# Reading an antibody interface with a Streptomyces peptidoglycan-binding protein

The target was a peptidoglycan-binding protein from Streptomyces, possibly a single domain of it.

Target sequence: MDGGPASPANCEPFPGASFFHTGKKSPVIAAMHHRLVAEGCNRYQSSVNADVWGPGDVKSYAAWQQKLDFAGDDANGIPGKTSWDKLKVPNV

The binder was an antibody Fv, with its heavy chain (HC) and light chain (LC) each numbered sequentially.

Starting design: VH: QVKLVQSGAEVKKPGASVKVSCKASGYTFTNYDMAWVRQAPGQGLEWIGEIDPEDGEANYAQKFQGRATMTADTSTSTVYMELSSLRSEDTAVYYCARTFRDGSVMAVWGQGTTVTVSS VL: DIQMTQSPSSLSASVGDRVTITCQASQDVGIFLNWYQQKPGKAPKLLIYYIDNLKSGVPSRFSGSGSGTDYTFTISSLQPEDIATYYCQQDFSEPYTFGGGTKVEIK

The predicted pose of the binder on its target:
């Protein structure tokens, strides 16, 4: 899968920040993982369990936020609607 | 360098309206939401709502729905909060606060504006 | 609305003491729990966001912990400049409610 951004009509809506907790398993997290890798934001130690939220997701999402020019405390690795919508995660 | 400067103190009678301003500098105004929080004398903090300056959309606590109106002027980098039908219990210090770029954590605060409502 | 219950409402401690403040949410707020400091006559200041992340420039003697509905704020060694009221706040669900505050004084 090339991991390119979804078209606007086919984006997974922001599932809410509470969705992203340690151990959460979802195909939405796997889709996010692939988009982060495609954006050059890969900070994962392994591709195993790509559908489970963990420290690699926090680090990789922080890299995405930094790519969006979020700085300091704004690049904390916790997804928000602004950064999520710009990632254009395909709906699952 | 991020700075929020609020308008001066106001004294109002019950039934009037008040409009408090919050002028932002040192950052890209439309990239961050602005929250409003109040504090009655000797009491704690109460969230009123927040506005997205990019599109002017605002969300209000239900308690203030219909009385509070937030607007943003991107040409002056200023957010306004207007509270109508004032009562004595609206006497408080009113704060604006800029949130994180994502989410609603209130990272930078204005100095506060004292609003006194008395007969 | 999510109620945030802080305890104690006030405390006095000596310079160098460990100070602990608790905050209980009426429902699980996940990581969306923040701590603010307000010195007399001043605006609140963010200290800790998302349970345990120290805001840039905040001294390391401040820390946070917790999960579910029970959260804790700690000052490891109280300093004279820490005289303030401390507030927890949730940003999980609107309206984003604050705890009632804990006034910290030096004996």
């Amino acid at each position: 899968m090339d991991g390119g951004p979804a078209s606007p009509a086919n984006c997974e809506p922001f599932p809410g920040a509470s969705f992203f907790h340690t151990g959460k398993k979802s195909p939405v997290i796997a889709a996010m993982h692939h988009r982060l890798v495609a954006e050059g934001c890969n900070r994962y130690q392994s591709s195993v369990n790509a559908d489970v939220w963990g420290p690699g997701d926090v680090k990789s999402y922080a890299a995405w936020q930094q790519k969006l020019d979020f700085a300091g405390d704004d690049a904390n690795g916790i997804p928000g609607k602004t950064s999520w919508d710009k990632l254009k995660v395909p709906n699952v | 360098q991020v700075k929020l400067v609020q308008s001066g103190a106001e004294v109002k009678k019950p039934g009037a309206s008040v409009k408090v301003s919050c002028k932002a500098s040192g950052y890209t105004f439309t990239n961050y939401d602005m929250a409003w929080v109040r504090q009655a004398p000797g009491q704690g903090l109460e969230w009123i709502g927040e506005i997205d300056p990019e599109d002017g959309e605002a969300n209000y606590a239900q308690k203030f729905q219909g009385r509070a109106t937030m607007t943003a002027d991107t040409s002056t980098s200023t957010v306004y909060m207007e509270l109508s039908s004032l009562r004595s219990e609206d006497t408080a210090v009113y704060y604006c606060a800029r949130t994180f770029r994502d989410g609603s954590v209130m990272a930078v605060w204005g100095q506060g504006t004292t609003v006194t409502v008395s007969s | 609305d999510i109620q945030m219950t802080q305890s104690p409402s006030s405390l006095s401690a000596s310079v160098g003491d460990r100070v602990t403040i608790t905050c209980q949410a009426s429902q699980d707020v996940g990581i969306f729990l923040n701590w603010y400091q307000q010195k007399p006559g001043k605006a609140p200041k963010l200290l800790i966001y998302y349970i345990d992340n120290l805001k840039s420039g905040v001294p390391s003697r401040f820390s946070g912990s917790g999960s579910g509905t029970d959260y804790t704020f700690t000052i490891s060694s109280l300093q004279p400049e820490d005289i303030a009221t401390y507030y927890c706040q949730q940003d999980f669900s609107e309206p984003y409610t604050f705890g009632g505050g804990t006034k910290v004084e030096i004996k």

The target's site combined helical residues (A17, S18, L68 and K81 to S83) with loop residues (D69, F70, D73, D74, N76, I78 and G80). Residues without an HC or LC label belong to the target. All structures were computed, and every verdict on binding came from a prediction about the interface, never a measurement.

## Mutant 1

HC D102G/LC F32L was predicted to bind far worse than the starting design. HC D102, in CDR-H3, had packed against F70 and G80 and hydrogen-bonded to S83 and the backbone of T82 and S83. LC F32, in CDR-L1, had rested on A17 and S18. Glycine removed the carboxylate and leucine the ring, and either loss could explain why the mutant could not be placed reliably.

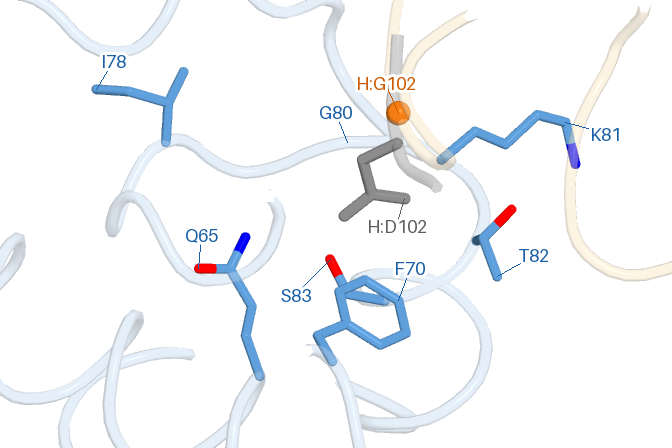
HC D102G, overlaid on the earlier pose near F70, G80, T82 and S83, with the old side chain gray, the new one orange and target residues blue. In every panel, a dashed line is a polar contact in that particular model; the text counts only contacts that most of the models share.

## Mutant 2

HC R101K/LC L54R came out far behind in the prediction. HC R101 had lain against F70 and D74, its backbone hydrogen-bonding to D74, while LC L54 in CDR-L2 only grazed D73. Lysine kept the charge but lacked arginine's flat guanidinium group. That may have mattered, though the pose was uncertain and the LC change could also have contributed.

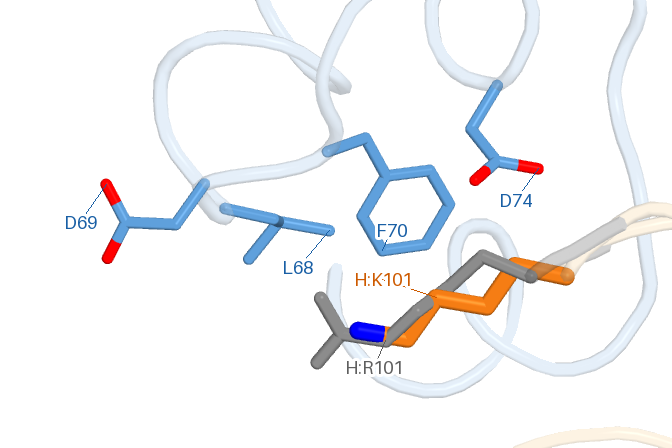
HC R101K beside L68, D69, F70 and D74.

## Mutant 3

LC Y50V/S56G ranked far worse, leaving no trustworthy pose. In CDR-L2, LC Y50 had covered N76 and I78, and LC S56 had hydrogen-bonded to D73 through both backbone and side chain. Valine offered less packing surface, and glycine had no hydroxyl to donate to the aspartate.

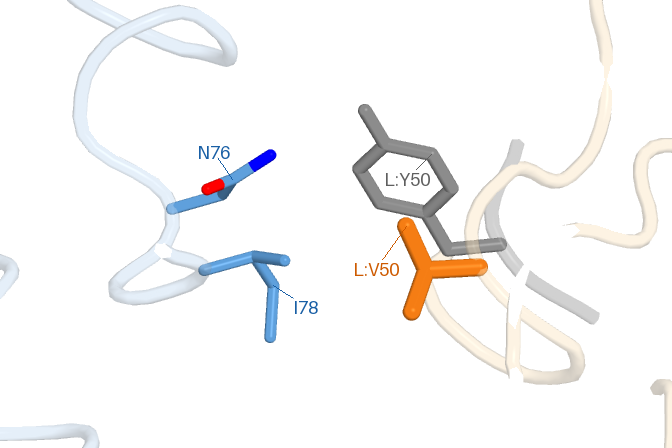
LC Y50V beside N76 and I78.

## Mutant 4

For HC D102M/LC F32M, predicted binding was far worse and the docking was unresolved. Methionine could reproduce neither the aspartate's hydrogen bonds around T82 and S83 nor the phenylalanine's rigid face against A17 and S18.

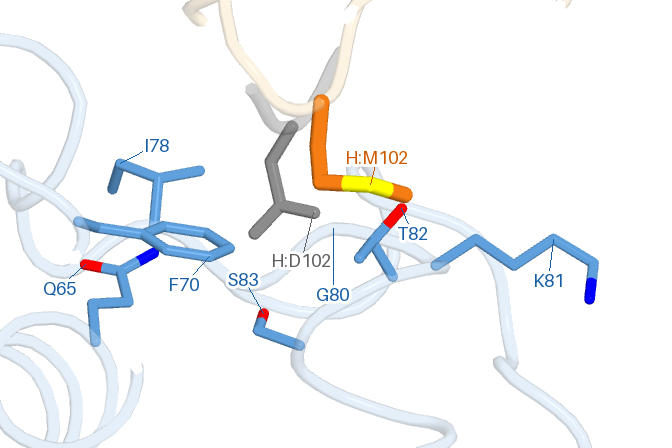
HC D102M, overlaid on the earlier pose near F70, G80, T82 and S83.

## Mutant 5

HC D102L/LC S56T fell far behind in the prediction. Leucine resembled aspartate in shape but could not accept hydrogen bonds from T82 and S83. Threonine retained a hydroxyl for D73, making the HC substitution the likelier cause, although no dependable pose confirmed this.

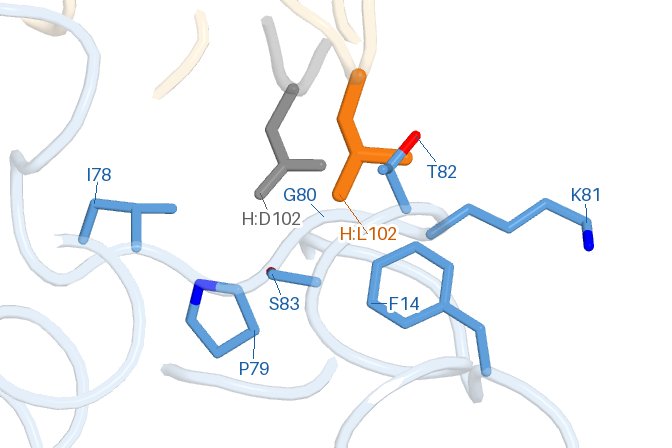
HC D102L, overlaid on the earlier pose near G80, K81, T82 and S83.

## Mutant 6

HC R101V, made alone, was predicted to bind far worse. A short, branched valine probably could not span F70 and D74 as arginine had. Although the backbone could in principle still bond to D74, no convincing complex emerged, so the side chain itself appeared important.

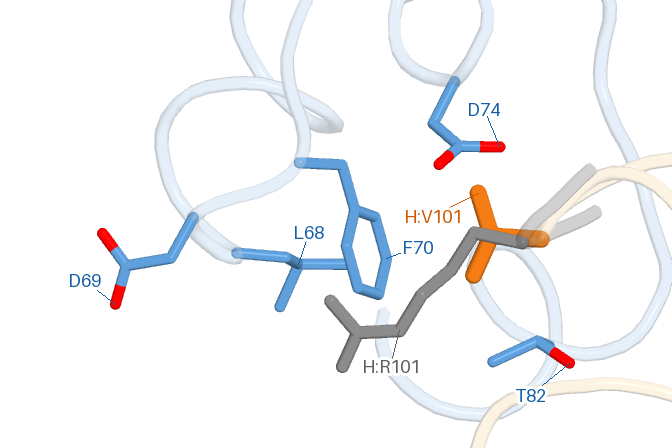
HC R101V beside L68, D69, F70 and D74.

## Mutant 7

HC R101Y/LC Y49R ranked far worse, with its placement in doubt. Tyrosine supplied bulk at HC 101 without arginine's flexibility or charge. LC Y49, a framework residue, had packed against and hydrogen-bonded to D73. An arginine there might have paired with that aspartate, but the mutant showed no sign of a benefit.

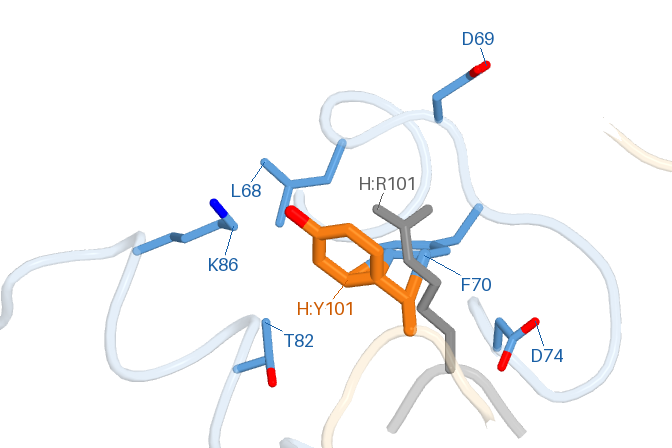
HC R101Y beside D69, F70, D74 and T82.

## Mutant 8

LC I31Y was predicted to bind worse, by less than the preceding mutants. The CDR-L1 isoleucine had made a hydrophobic contact with I78. The larger tyrosine may have fitted poorly there, but the model was too uncertain to show how.

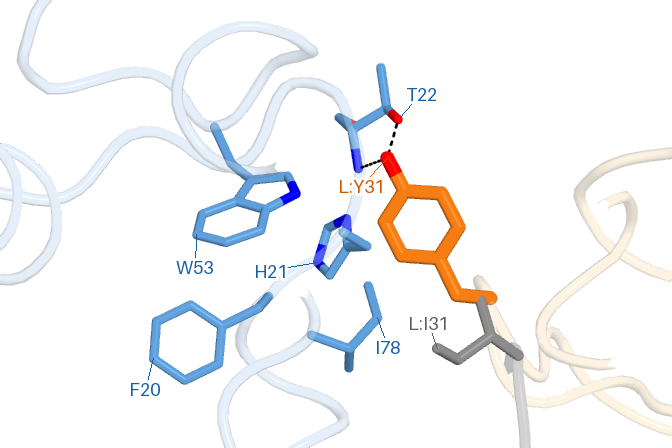
LC I31Y near F20, H21, W53 and I78.

## Mutant 9

HC D102R/LC S56G came out far behind, without a credible modelled complex. Arginine put a long, positive hydrogen-bond donor where a compact acceptor had met T82 and S83. Glycine simultaneously removed the hydroxyl facing D73, so the two effects could not be separated.

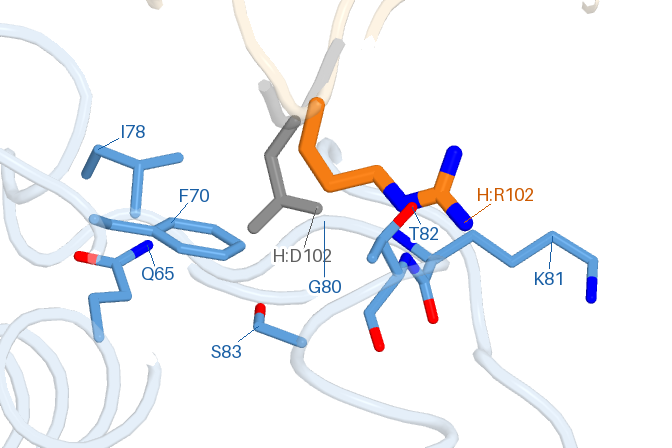
HC D102R, overlaid on the earlier pose near F70, G80, T82 and S83.

## Mutant 10

The prediction put LC Y50L/K55R far behind. Leucine stayed hydrophobic but gave up the ring over N76 and I78. LC K55, in CDR-L2, had packed against D73 and formed a salt bridge with it. Arginine preserved that charge, which pointed tentatively to the lost ring, though the pose was unreliable.

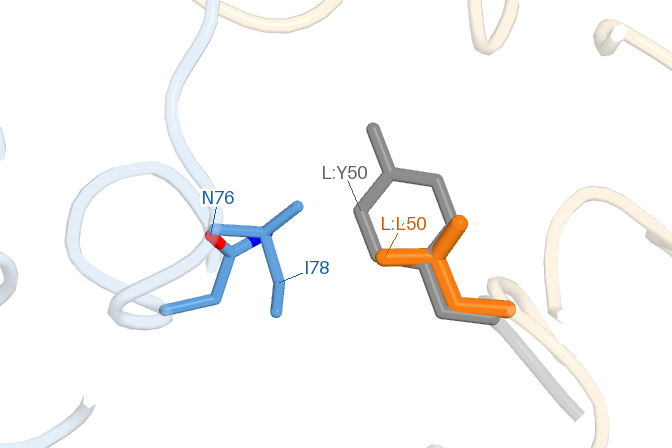
LC Y50L beside N76 and I78.

## Mutant 11

LC Y50Q/S56D also ranked far worse and found no assured fit. Glutamine lacked the aromatic surface that had met N76 and I78, while aspartate replaced a donor to D73 with a potentially repulsive negative charge. None of the first eleven mutants displaced the starting design.

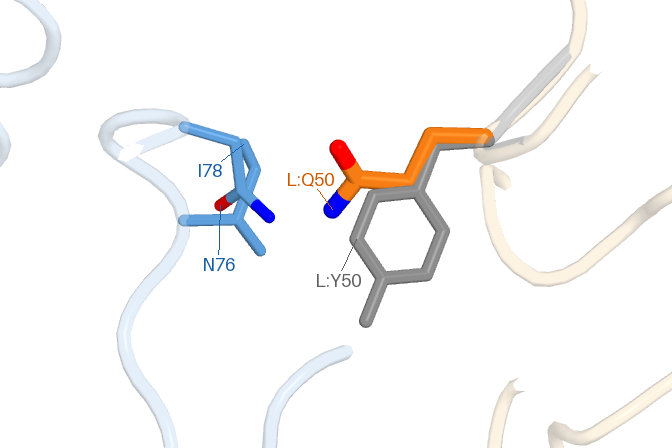
LC Y50Q, overlaid on the earlier pose near N76 and I78.

## Mutant 12

LC I51A was predicted to bind better and became the best design so far. Neither isoleucine nor alanine at this CDR-L2 position touched the target consistently, so contacts did not explain the gain. The smaller side chain may have helped the loop carrying LC Y50 settle.

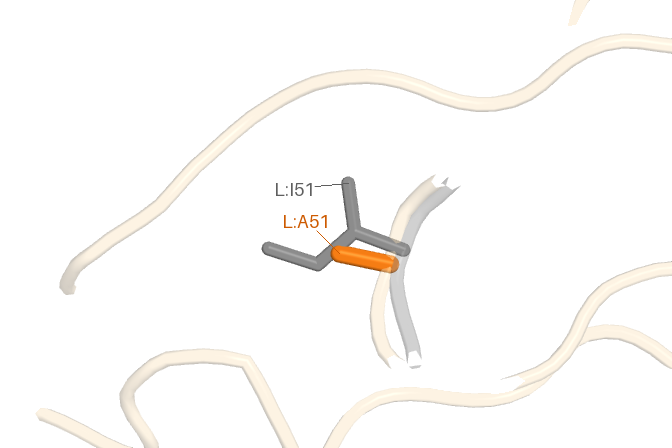
LC I51A, with no target residue close enough to draw.

## Mutant 13

LC F32W/Y49W, added to the LC I51A design, ranked far worse. In that parent, LC F32 had packed against A17 and I78, and LC Y49 had hydrogen-bonded to D73. Tryptophan enlarged both side chains and removed the tyrosine hydroxyl. Crowding or the lost bond might explain the ill-defined pose, and both substitutions were dropped.

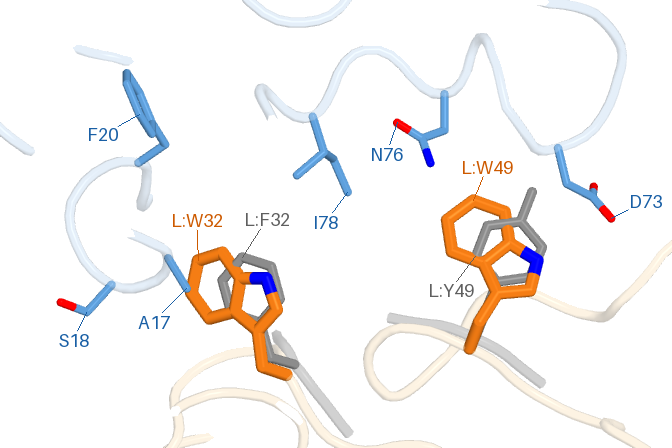
LC F32W/Y49W near A17, S18, D73 and I78.

## Mutant 14

HC F100L/S104T, also built on LC I51A, came out ahead in the prediction and was kept. Leucine packed against D73 as phenylalanine had, and HC 104 made no lasting target contact before or after.

Elsewhere, HC Y32 in CDR-H1 added packing to its hydrogen bond with D74, and HC D102 gained packing and a side-chain hydrogen bond with T82. LC K55 lost its packing against D73. CDR-H3 may have seated more snugly, but neither substitution could be credited alone.

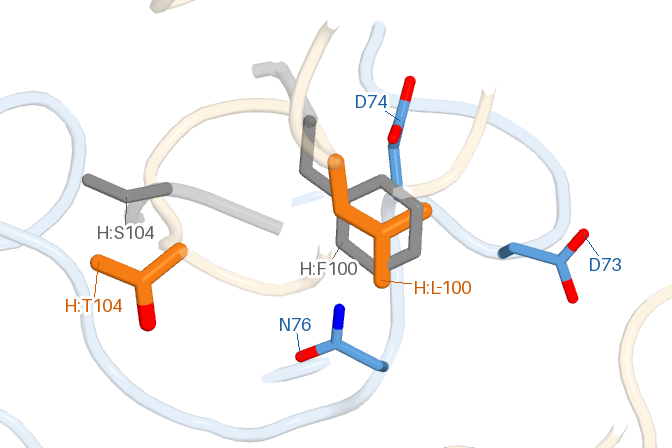
HC F100L/S104T near D73, D74 and N76.

## Mutant 15

HC D102T/LC S56F was predicted to bind far worse than the best design so far and was discarded. HC D102 had by then hydrogen-bonded to the backbone from G80 through S83 and to the T82 and S83 side chains. Threonine's neutral hydroxyl probably could not sustain that network, and phenylalanine offered D73 no hydroxyl. The resulting pose was doubtful.

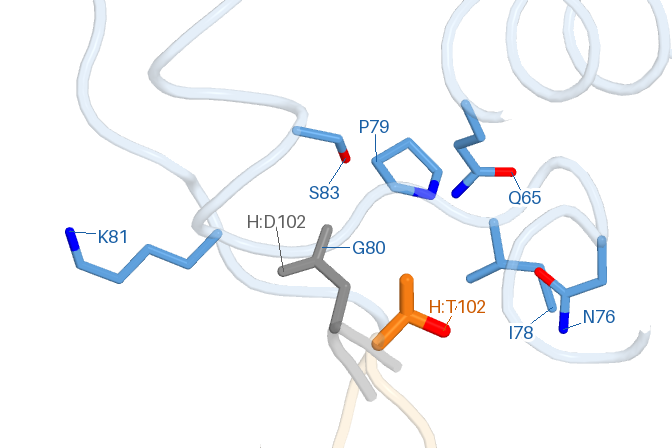
HC D102T near G80, K81 and S83.

## Mutant 16

HC T99P/G103S ranked better than mutant 14 and was carried forward. Neither CDR-H3 position contacted the target steadily, before or after. Introducing proline and replacing glycine both tend to restrict a backbone, so the pair may have steadied the loop presenting HC R101 and HC D102. The contacts themselves offered no explanation.

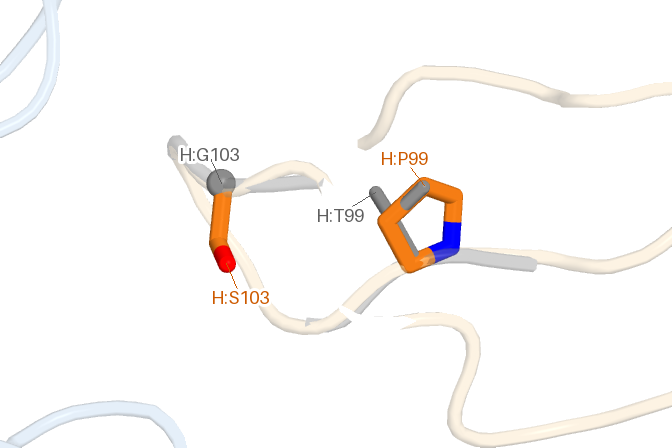
HC T99P/G103S, with no target residue close enough to draw.

## What the target wanted

The overall best design carried HC T99P/F100L/G103S/S104T and LC I51A. It was predicted to bind far better than the start, with a confidently modelled interface.

Final design: VH: QVKLVQSGAEVKKPGASVKVSCKASGYTFTNYDMAWVRQAPGQGLEWIGEIDPEDGEANYAQKFQGRATMTADTSTSTVYMELSSLRSEDTAVYYCARPLRDSTVMAVWGQGTTVTVSS VL: DIQMTQSPSSLSASVGDRVTITCQASQDVGIFLNWYQQKPGKAPKLLIYYADNLKSGVPSRFSGSGSGTDYTFTISSLQPEDIATYYCQQDFSEPYTFGGGTKVEIK

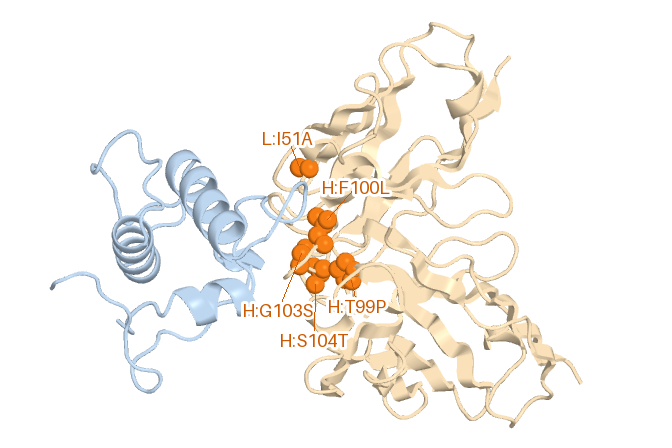
The final complex, with the target pale blue, the binder pale orange and side chains differing from the start as orange spheres.

The predictions favored a compact carboxylate at HC 102 for the G80 to S83 segment, and arginine at HC 101 across F70 and D74. Around the acidic loop, they favored keeping hydrogen-bond donors and a positive charge: LC Y49, LC S56 and LC K55 for D73, and HC Y32 for D74. Leucine sufficed at HC 100.

The patch of A17, S18, N76 and I78 suited isoleucine at LC 31 and aromatic rings at LC 32 and LC 50, with the untested LC F92 also resting on S18. Because most substitutions were paired, only HC 101 and LC 31 were shown individually to be sensitive.

The changes to avoid were those that removed these polar groups or resized the packing residues. Predicted gains came from retaining them while adjusting neighbouring positions in CDR-H3 and CDR-L2.